Side-chain replacements in an antibody Fv against a uracil-DNA glycosylase-like protein

The target, a uracil-DNA glycosylase-like domain-containing protein from the Patescibacteria group, is represented by this sequence: MNKLLKLRDKIINEFYVKDWREVWFFPQFKNIKGVEKVKGYLGTDPIVFLSINPSYGSYPSPADIFYYENLQQQGFANAHLTDLFKVKIKNDEVDETLANKSELARAIKLLNEELEIIKPKLVVAVGKRHKKLYESVIGNKYPVYLIPHYSQRYNDNTKQKQFRSALRAVKVKYEKL

The starting Fv consists of heavy-chain (HC) and light-chain (LC) variable domains: VH: QVQLVQSGAEVKKPGSSVKVSCKASGGSFRNLVVSWVRQAPGQGLEWMGWIFPSSGETNYAQKFQGRVIITADESSNTAYMELNSLKSEDTAVYYCAKLKVVRTSDEPGSFAFYIQIWGQGTMVTVSS VL: DIVLTQTPLSLPVSLGDQASISCRSSQSLLYSNGNSYLHWYLQKPGQSPKLLIYKASNRASGVPDRFSGSGSGTDFTLKISRVEAEDLGVYFCSQGSYDGPFTFGAGTKLELK

The predicted pose of the binder on its target:
């Protein structure tokens, strides 16, 4: 806990995040019915749910709440939730950020420090679009399981069902570890 | 929509330096990739280099390596191109530009660029 | 460096003509994802260049459908189905590899006869 809080302060200072309390990384959802047990970045169970970046826009979104409800329902309320990049990035600007070698290297370094504190048995990568990136960054050191990204942006009930099914498969895998 | 507005025309002597500014508005400067391209009168386009403003990482065309310095200031949303040791053949219109990054494969680091938006250009005249 | 060769360098037209401009690359611009990374810009008289076509055949926002790009690998074509006065200017093809220099064709001047 203390190491994780110190790293949070380091991340905030290095990214100079003006609205850091509004990213899911620093959850303010204890008063939101149905997701009040989700710890987010403060989760200390040895399972990490990892995405590329926080969603652009206000936090929490309806998609964030769907995600947290499913995590809580599957017993992942104390899972560690994080991103490779700790700042909000528009979807059509993610490739500009990934192409910035210096920024990517810094993000990978901070993520590795974070993972050394959590010591996960499993890293769940959220979104299959970046499969090879996740595998290259963390696949040497930690088991990685990819799940589809939930997204109400596409208004696609099939993707929501795929997410729920993938999350149940994560639970089975995690329990065997 | 991002807009790029450049500093005004300059007249310089050989051996001196010039620093052209490029102010971005209407979008996020942090996530831009800014490039500089020049065009001598009646000639084609010549790439000079690019910068990622958030990290300060640059890449320069070999022709300009050692003479060009590209910088960025996030607080003012402004990129700069400084060209040193000016010669008469450096007389040109200098453009800043916003790059768009595109993925060329599923492999990490597999990217290319195209120029999405151009500034209005800055005429730099080098004469004795 | 990747050399882009445009032909013709000058293309005199009458309004309403069809116009065709060629760009040939010294190296293939085709990548494993099936896309070719060749782009087209128009510089109207007294103006900065503007994006017309990216990745060989994709029109930029606001570009009329009388402009079309085609080709793959090393050979690319820009066509204008019916030239209008606002289409006059210099057309450049370009490529922008991440690790190498950006390069441009020499330009094709589209002008009235």
């Amino acid at each position: 806990m203390n190491k994780l809080l110190k790293l949070r302060d380091k991340i905030i200072n290095e990214f100079y995040v003006k609205d850091w309390r509004e990213v899911w990384f620093f959850p303010q959802f204890k008063n939101i019915k149905g997701v009040e047990k989700v710890k987010g970045y403060l989760g200390t169970d040895p399972i990490v749910f990892l995405s590329i970046n926080p969603s652009y826009g206000s936090y929490p979104s309806p998609a964030d709440i769907f995600y947290y409800e499913n995590l809580q329902q599957q017993g992942f309320a104390n899972a560690h939730l994080t991103d490779l990049f700790k700042v909000k990035i528009k979807n059509d600007e993610v490739d500009e950020t990934l192409a910035n070698k210096s920024e990517l290297a810094r993000a990978i370094k901070l993520l590795n420090e974070e993972l050394e504190i959590i010591k996960p048995k499993l890293v769940v990568a959220v979104g299959k679009r970046h499969k090879k990136l996740y595998e290259s960054v963390i696949g040497n050191k930690y088991p990685v399981y990819l799940i589809p990204h939930y997204s109400q942006r596409y208004n696609d009930n099939t993707k929501q069902k795929q997410f729920r099914s993938a999350l149940r498969a994560v639970k089975v895998k995690y329990e065997k570890l | 929509q991002v807009q790029l507005v450049q500093s005004g025309a300059e007249v310089k002597k050989p051996g001196s330096s010039v620093k052209v500014s490029c102010k971005a508005s209407g979008g996020s400067f942090r996530n831009l990739v800014v490039s500089w391209v020049r065009q001598a009168p009646g000639q084609g386009l010549e790439w000079m280099g690019w910068i990622f403003p958030s990290s300060g990482e640059t890449n320069y065309a070999q022709k300009f390596q050692g003479r060009v310095i590209i910088t960025a200031d996030e607080s003012s949303n402004t990129a700069y191109m400084e060209l040193n040791s000016l010669k008469s053949e450096d007389t040109a219109v200098y453009y800043c530009a916003k790059l768009k990054v595109v993925r060329t494969s599923d492999e990490p680091g597999s990217f290319a660029f195209y120029i999405q938006i151009w500034g209005q250009g800055t005429m730099v005249t080098v004469s004795s | 460096d990747i050399v882009l060769t445009q032909t013709p360098l000058s293309l005199p037209v009458s309004l309403g003509d069809q116009a065709s401009i060629s760009c040939r690359s010294s190296q293939s611009l085709l990548y494993s994802n099936g896309n070719s990374y060749l782009h087209w810009y128009l510089q109207k008289p007294g103006q900065s260049p503007k994006l017309l076509i990216y990745k060989a055949s994709n029109r930029a926002s606001g570009v009329p459908d009388r402009f079309s790009g085609s080709g793959s690998g090393t050979d690319f074509t820009l066509k204008i189905s019916r030239v209008e006065a606002e289409d006059l200017g210099v057309y450049f093809c370009s490529q922008g590899s991440y690790d190498g220099p950006f390069t441009f064709g020499a330009g094709t001047k589209l002008e009235l006869k």

Numbering runs sequentially along each chain. Binder residues are marked HC or LC, and unmarked residues belong to the target. The site spans the target stretch from D92 to E103, where acidic side chains flank the nonpolar L98 and A99, and a largely basic segment from R129 to L133. HC CDR3 reaches both, while HC CDR1, HC CDR2 and LC CDR3 meet the former. Every structure here, like every gain, loss or unchanged result, is estimated by computation and not measured.

The first candidate, HC F29L with HC E57Q, scores about level with the starting Fv, which remains the working design. HC position 29 has no regular target contact with either side chain. HC Q57 keeps the glutamate's hydrogen bond to the K101 backbone, suggesting that this bond needs no negative charge.

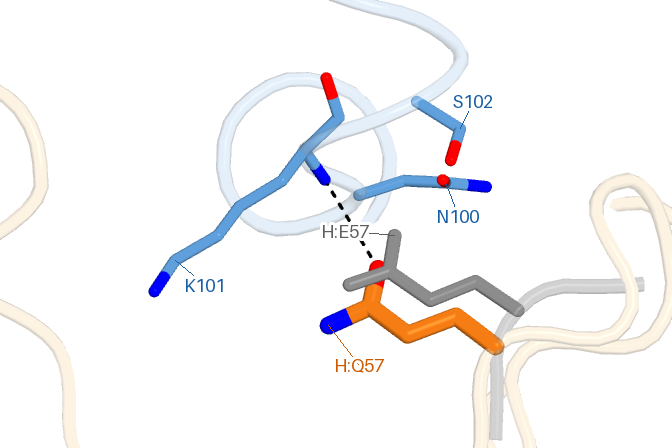
HC E57Q beside N100, K101 and S102, with the old side chain gray, the new one orange and target residues blue. In every panel, a dashed line is a polar contact in that particular model; the discussion ignores those that don't recur across predictions.

Pairing HC E57Q with HC S105D gives a candidate that scores far below the working design. HC Q57 now only grazes N100 to S102, and LC Y98 loses its hydrogen bond to the A99 backbone, although HC N31 gains one to T97. Neither serine nor aspartate at HC position 105 engages the target, so its contacts do not explain the fall.

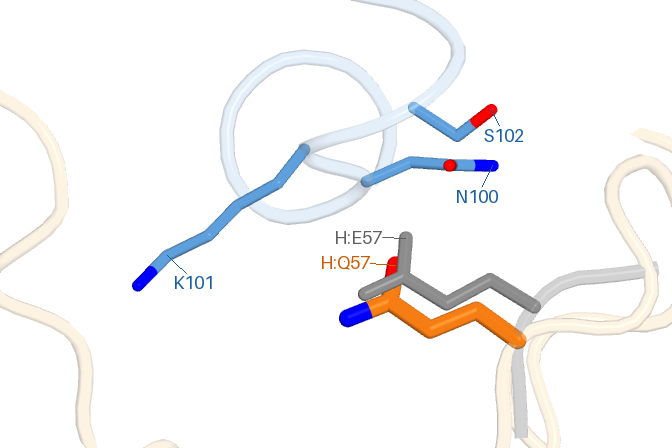
HC E57Q with N100, K101 and S102.

HC F52Y and HC E57H together score below the working design. The tyrosine preserves the ring contact with A99 and N100 and adds a hydrogen bond to the E96 backbone, and HC N31 again bonds to T97. The histidine, however, gives up the bond to K101. Either replacement could carry the cost.

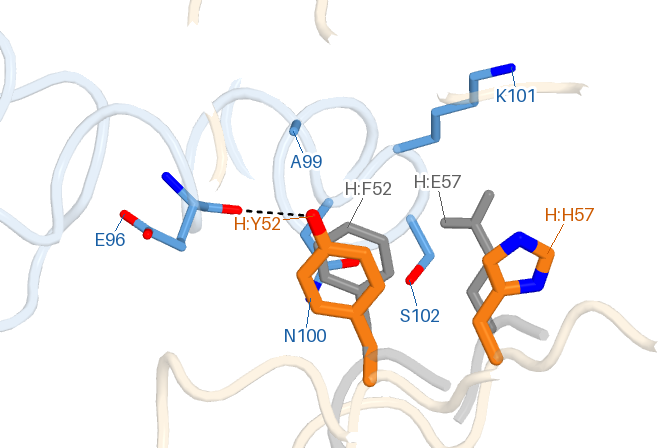
HC F52Y and HC E57H near E96 and A99 to S102.

The combination of HC F52Y, HC R103Q and HC P108R scores far below the working design, and no reliable binding arrangement is predicted. Glutamine removes a positive charge near R129, but arginine introduces another where proline rested against K132 and L133. Charge repulsion and altered loop shape are both plausible causes.

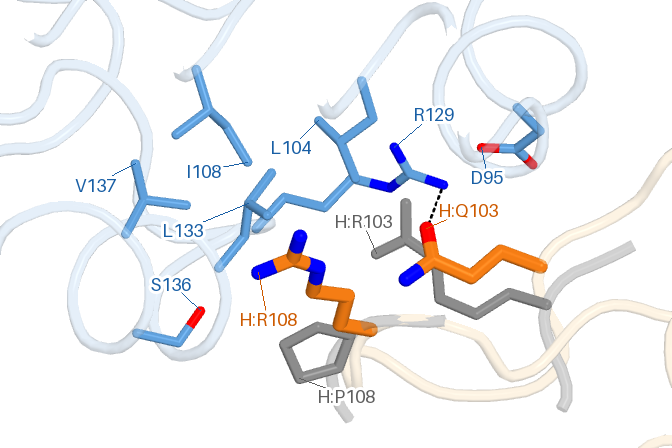
HC P108R and HC R103Q among target residues including D95, R129, L133 and S136.

With HC N31S, HC E57Q and HC R103Y, the candidate scores above the working design and replaces it. HC S31 retains the hydrogen bond to E93, and HC Q57 both bonds to K101 and rests against it. The largest contact change is at HC position 103, where arginine sat near the like-charged R129. Tyrosine lies against D95, R129 and H130, bonds through its backbone to D95 and R129, and also bonds to the L133 backbone.

Elsewhere, HC S105 gains a bond to the R129 backbone, HC P108 reaches S136, and HC R30 trades its E103 salt bridge for contact with W20. HC V101 leaves A99, and HC D106 leaves K132. Exchanging repulsion for aromatic packing is a likely explanation, though the tyrosine is not tested alone.

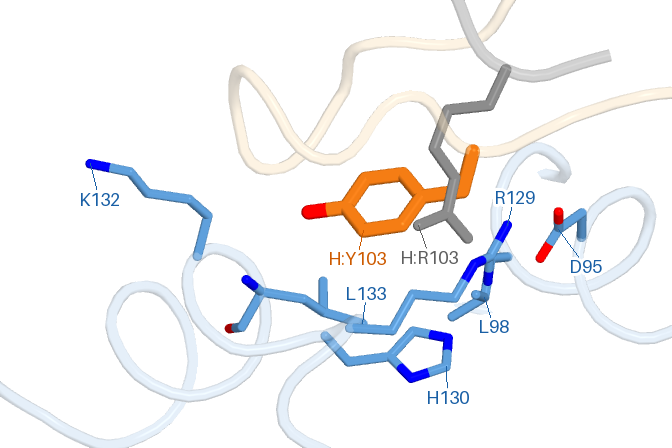
HC R103Y with D95, L98, R129, H130, K132 and L133.

HC F52V with HC S55A scores far below the new working design, leaving the modelled complex uncertain. Valine offers A99 and N100 less surface than phenylalanine, and alanine lacks the hydroxyl that bonded to N100. Both may loosen the hold of HC CDR2.

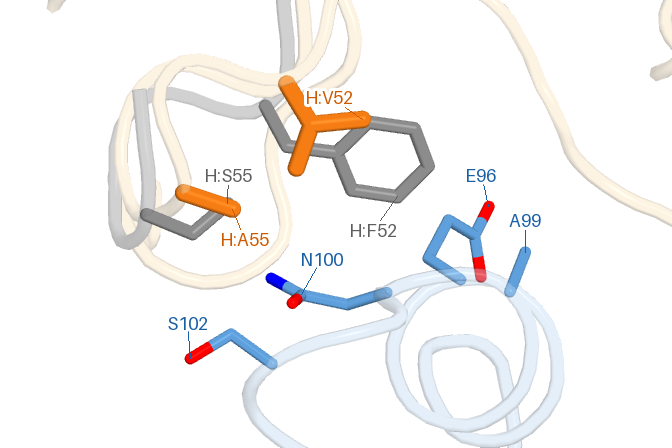
HC F52V and HC S55A near E96, A99, N100 and S102.

The candidate carrying HC L99Y and HC F111Y scores far below the working design and cannot be placed dependably on the target. HC L99 only brushed E96, whereas HC F111 covered L98 and A99. A hydroxyl may suit that nonpolar patch poorly, or the larger ring at HC position 99 may disturb the loop.

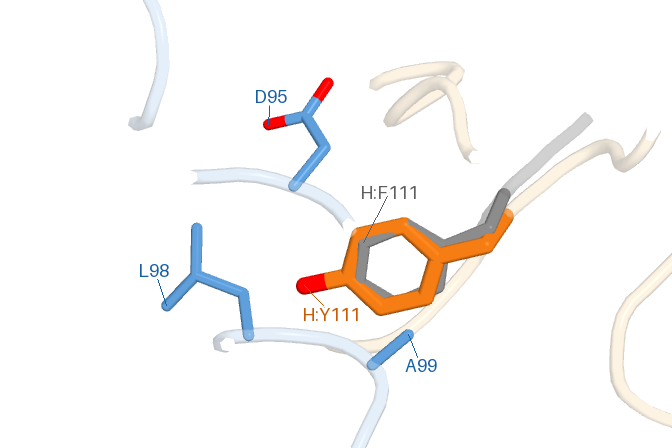
HC F111Y beside D95, L98 and A99.

Introducing HC S28R and HC Y103W yields a candidate that scores far below the working design. HC position 28 merely shifts a faint contact from W20 to Y56. Tryptophan lies against R129, H130 and L133 and keeps the bond to D95, but loses those to R129 and L133. HC S105 also loses its R129 bond, while HC D106 gains one to K132. Aromatic bulk alone seems insufficient at HC position 103.

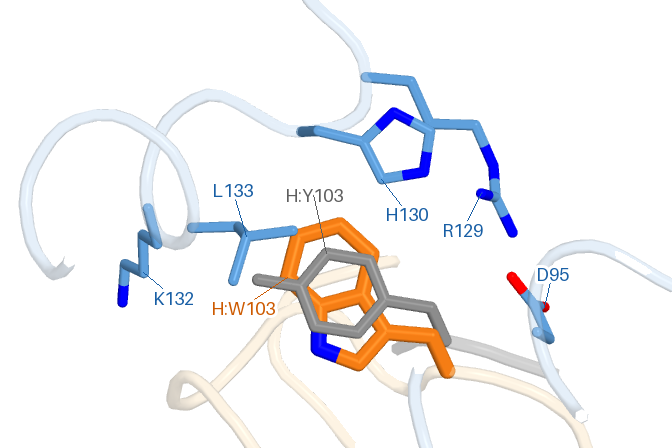
HC Y103W with D95, R129, H130, K132 and L133.

HC F52N plus HC Y103L scores far below the working design, with no trustworthy model of the complex. The pair removes aromatic rings from both parts of the site, along with the tyrosine hydroxyl, and these effects cannot be separated.

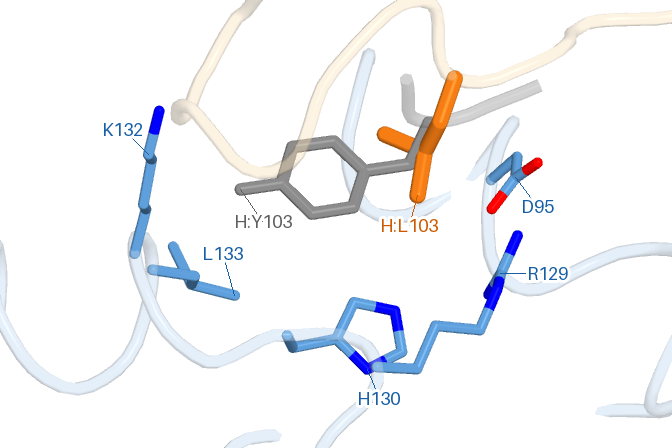
HC Y103L beside D95, R129, H130, K132 and L133.

A candidate with HC S28H, HC F52T and HC P108Y scores far below the working design, and its placement is unresolved. Threonine removes the ring from A99 and N100, while tyrosine puts bulk where a compact proline met K132 and S136. Either seems a likelier cause than the peripheral HC position 28.

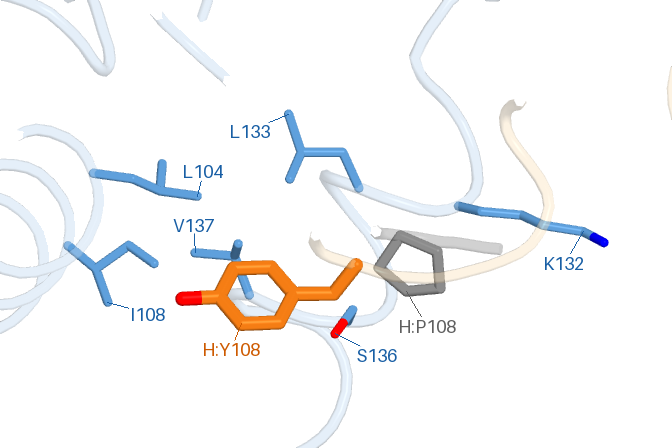
HC P108Y among target residues including K132, L133 and S136.

HC R30K, HC F52V and LC Y98G jointly score far below the working design, without a credible docked structure. Lysine keeps the charge of the arginine that lay against W20, but the other replacements strip away both rings touching A99, probably leaving it poorly covered.

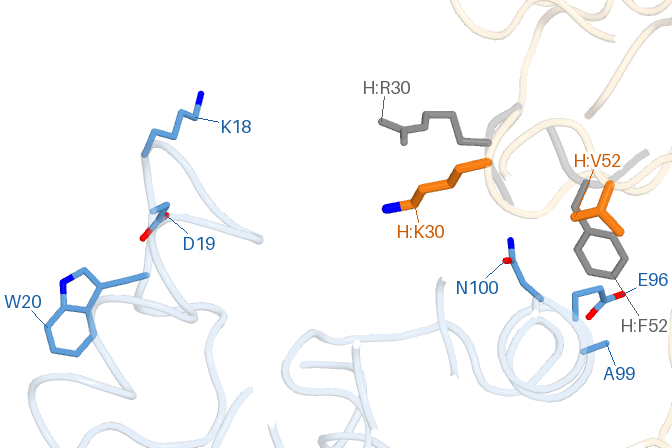
HC R30K and HC F52V near K18 to W20, E96, A99 and N100.

The pairing of HC K100H and HC S105A scores far below the working design. Histidine, shorter than lysine and mostly uncharged, loses the E96 salt bridge and the bond to the D92 backbone, while alanine loses the bond to R129. HC V101 no longer bonds to E96, and HC R30 leaves W20. A new bond from HC D106 to K132 apparently cannot compensate.

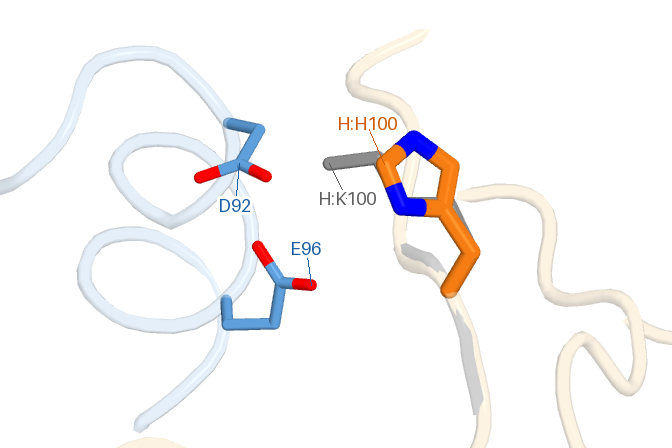
HC K100H with D92 and E96.

HC S105D with HC A112I scores above the working design, and both replacements are carried forward. Serine bonded to the R129 backbone, whereas aspartate lies along R129 to K132 and bonds to the backbones of K131 and K132. These residues begin a helix, where exposed amide groups typically suit a carboxylate. HC D106 gains a backbone bond to K132, though HC R30 leaves W20 and HC Y103 stops packing against R129.

HC position 112 stays clear of the target, but an indirect contribution is possible. Since the same aspartate made no contact earlier, its fit may depend on HC Y103 or HC I112 positioning the loop.

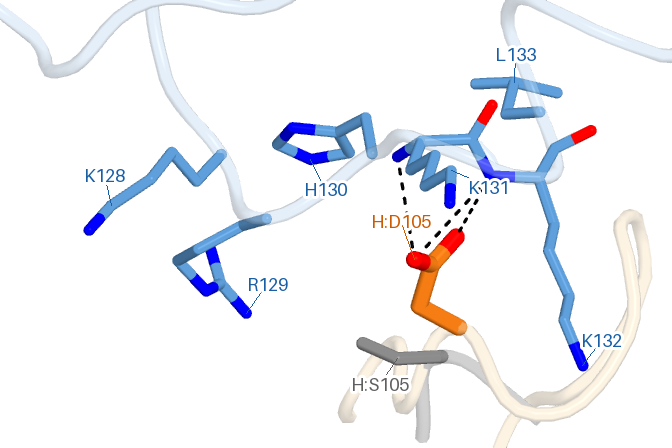
HC S105D alongside K128 to L133.

HC F52Y with the reversion HC D105S scores below the updated working design. Tyrosine again adds a bond to the E96 backbone, and HC Y103 regains its packing against R129. Serine returns to the R129 backbone and gives up K131 and K132. This is consistent with a useful aspartate, although the tyrosine may share responsibility.

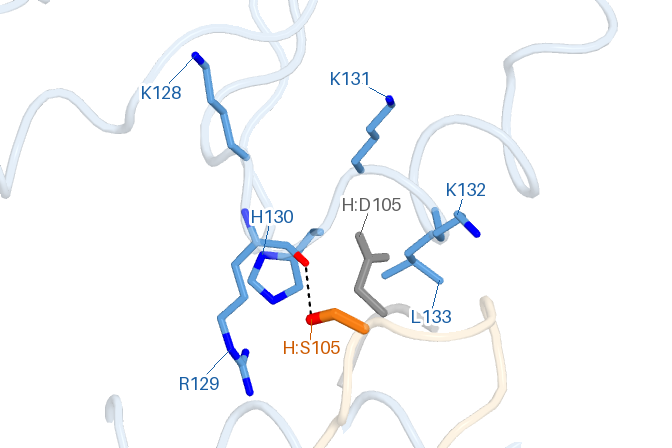
HC D105S alongside K128 to L133.

With LC Y98L and LC F102I, the candidate scores above the working design and takes its place. By this stage LC Y98 only skims A99 and K101, and leucine makes no lasting contact. LC position 102 is away from the target before and after. HC R30 regains W20, but the contacts otherwise leave the gain unexplained.

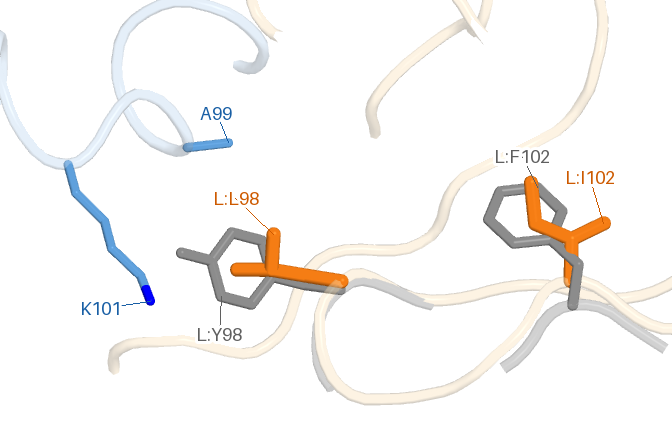
LC Y98L and LC F102I near A99 and K101.

The set of HC S31N, HC Y103M and HC D105S scores far below the working design. Asparagine preserves the E93 contacts. Methionine keeps the backbone bond to D95 and touches R129 and H130, but loses the bond to L133. Serine disengages from the target, and HC D106 loses its bond to K132. The loop's weakened attachment to the basic segment probably accounts for the drop.

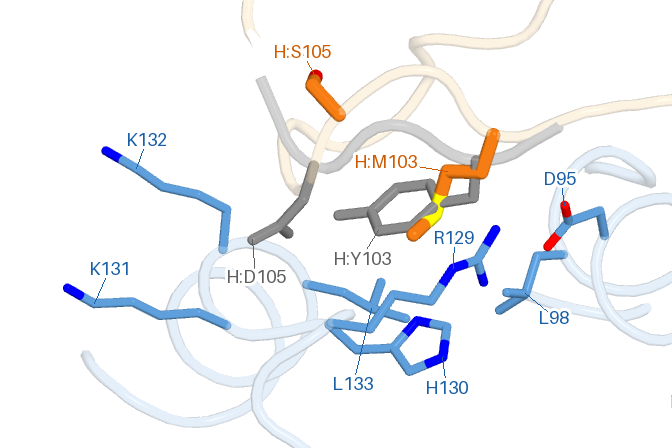
HC Y103M and HC D105S with D95, L98 and R129 to L133.

The best design overall carries HC N31S, HC E57Q, HC R103Y, HC S105D, HC A112I, LC Y98L and LC F102I. It scores far above the starting Fv and has a confidently predicted interface. Its sequence is: VH: QVQLVQSGAEVKKPGSSVKVSCKASGGSFRSLVVSWVRQAPGQGLEWMGWIFPSSGQTNYAQKFQGRVIITADESSNTAYMELNSLKSEDTAVYYCAKLKVVYTDDEPGSFIFYIQIWGQGTMVTVSS VL: DIVLTQTPLSLPVSLGDQASISCRSSQSLLYSNGNSYLHWYLQKPGQSPKLLIYKASNRASGVPDRFSGSGSGTDFTLKISRVEAEDLGVYFCSQGSLDGPITFGAGTKLELK

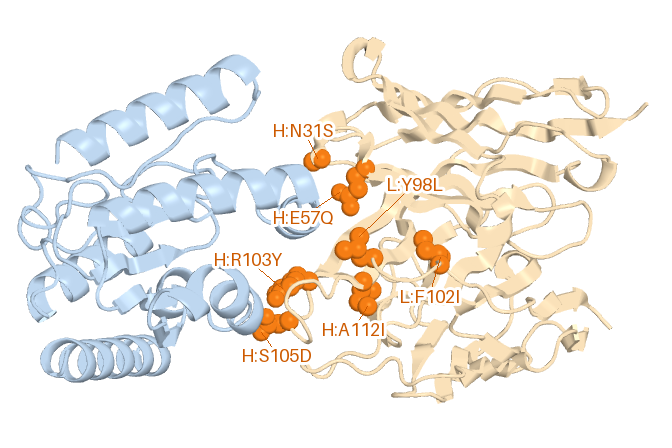
The final complex, with the target pale blue, the binder pale orange and side chains that differ from the start as orange spheres.

The predictions favor a binder that holds both parts of the site, mainly through HC CDR3, although combined replacements make each preference an inference. Along the first stretch, they favor a long cationic side chain at HC K100 for D92 and E96, with HC V101 against D95 and E96. Nonpolar rings at HC F52 and HC F111 cover L98 to N100, and polar groups at HC S31, HC S54 and HC Q57 bond to E93, N100 and K101. At the basic segment, they favor HC Y103 bridging D95 and L133, an accompanying carboxylate at HC D105 for the K131 and K132 backbones, and a compact HC P108.

The changes to avoid appear to be positive charge facing the basic segment, bulk at HC position 108, loss of the E96 salt bridge, and exchange of HC Y103 for a side chain that loses its bond to L133. Every candidate that alters HC F52 scores lower, even when the replacement adds a hydrogen bond.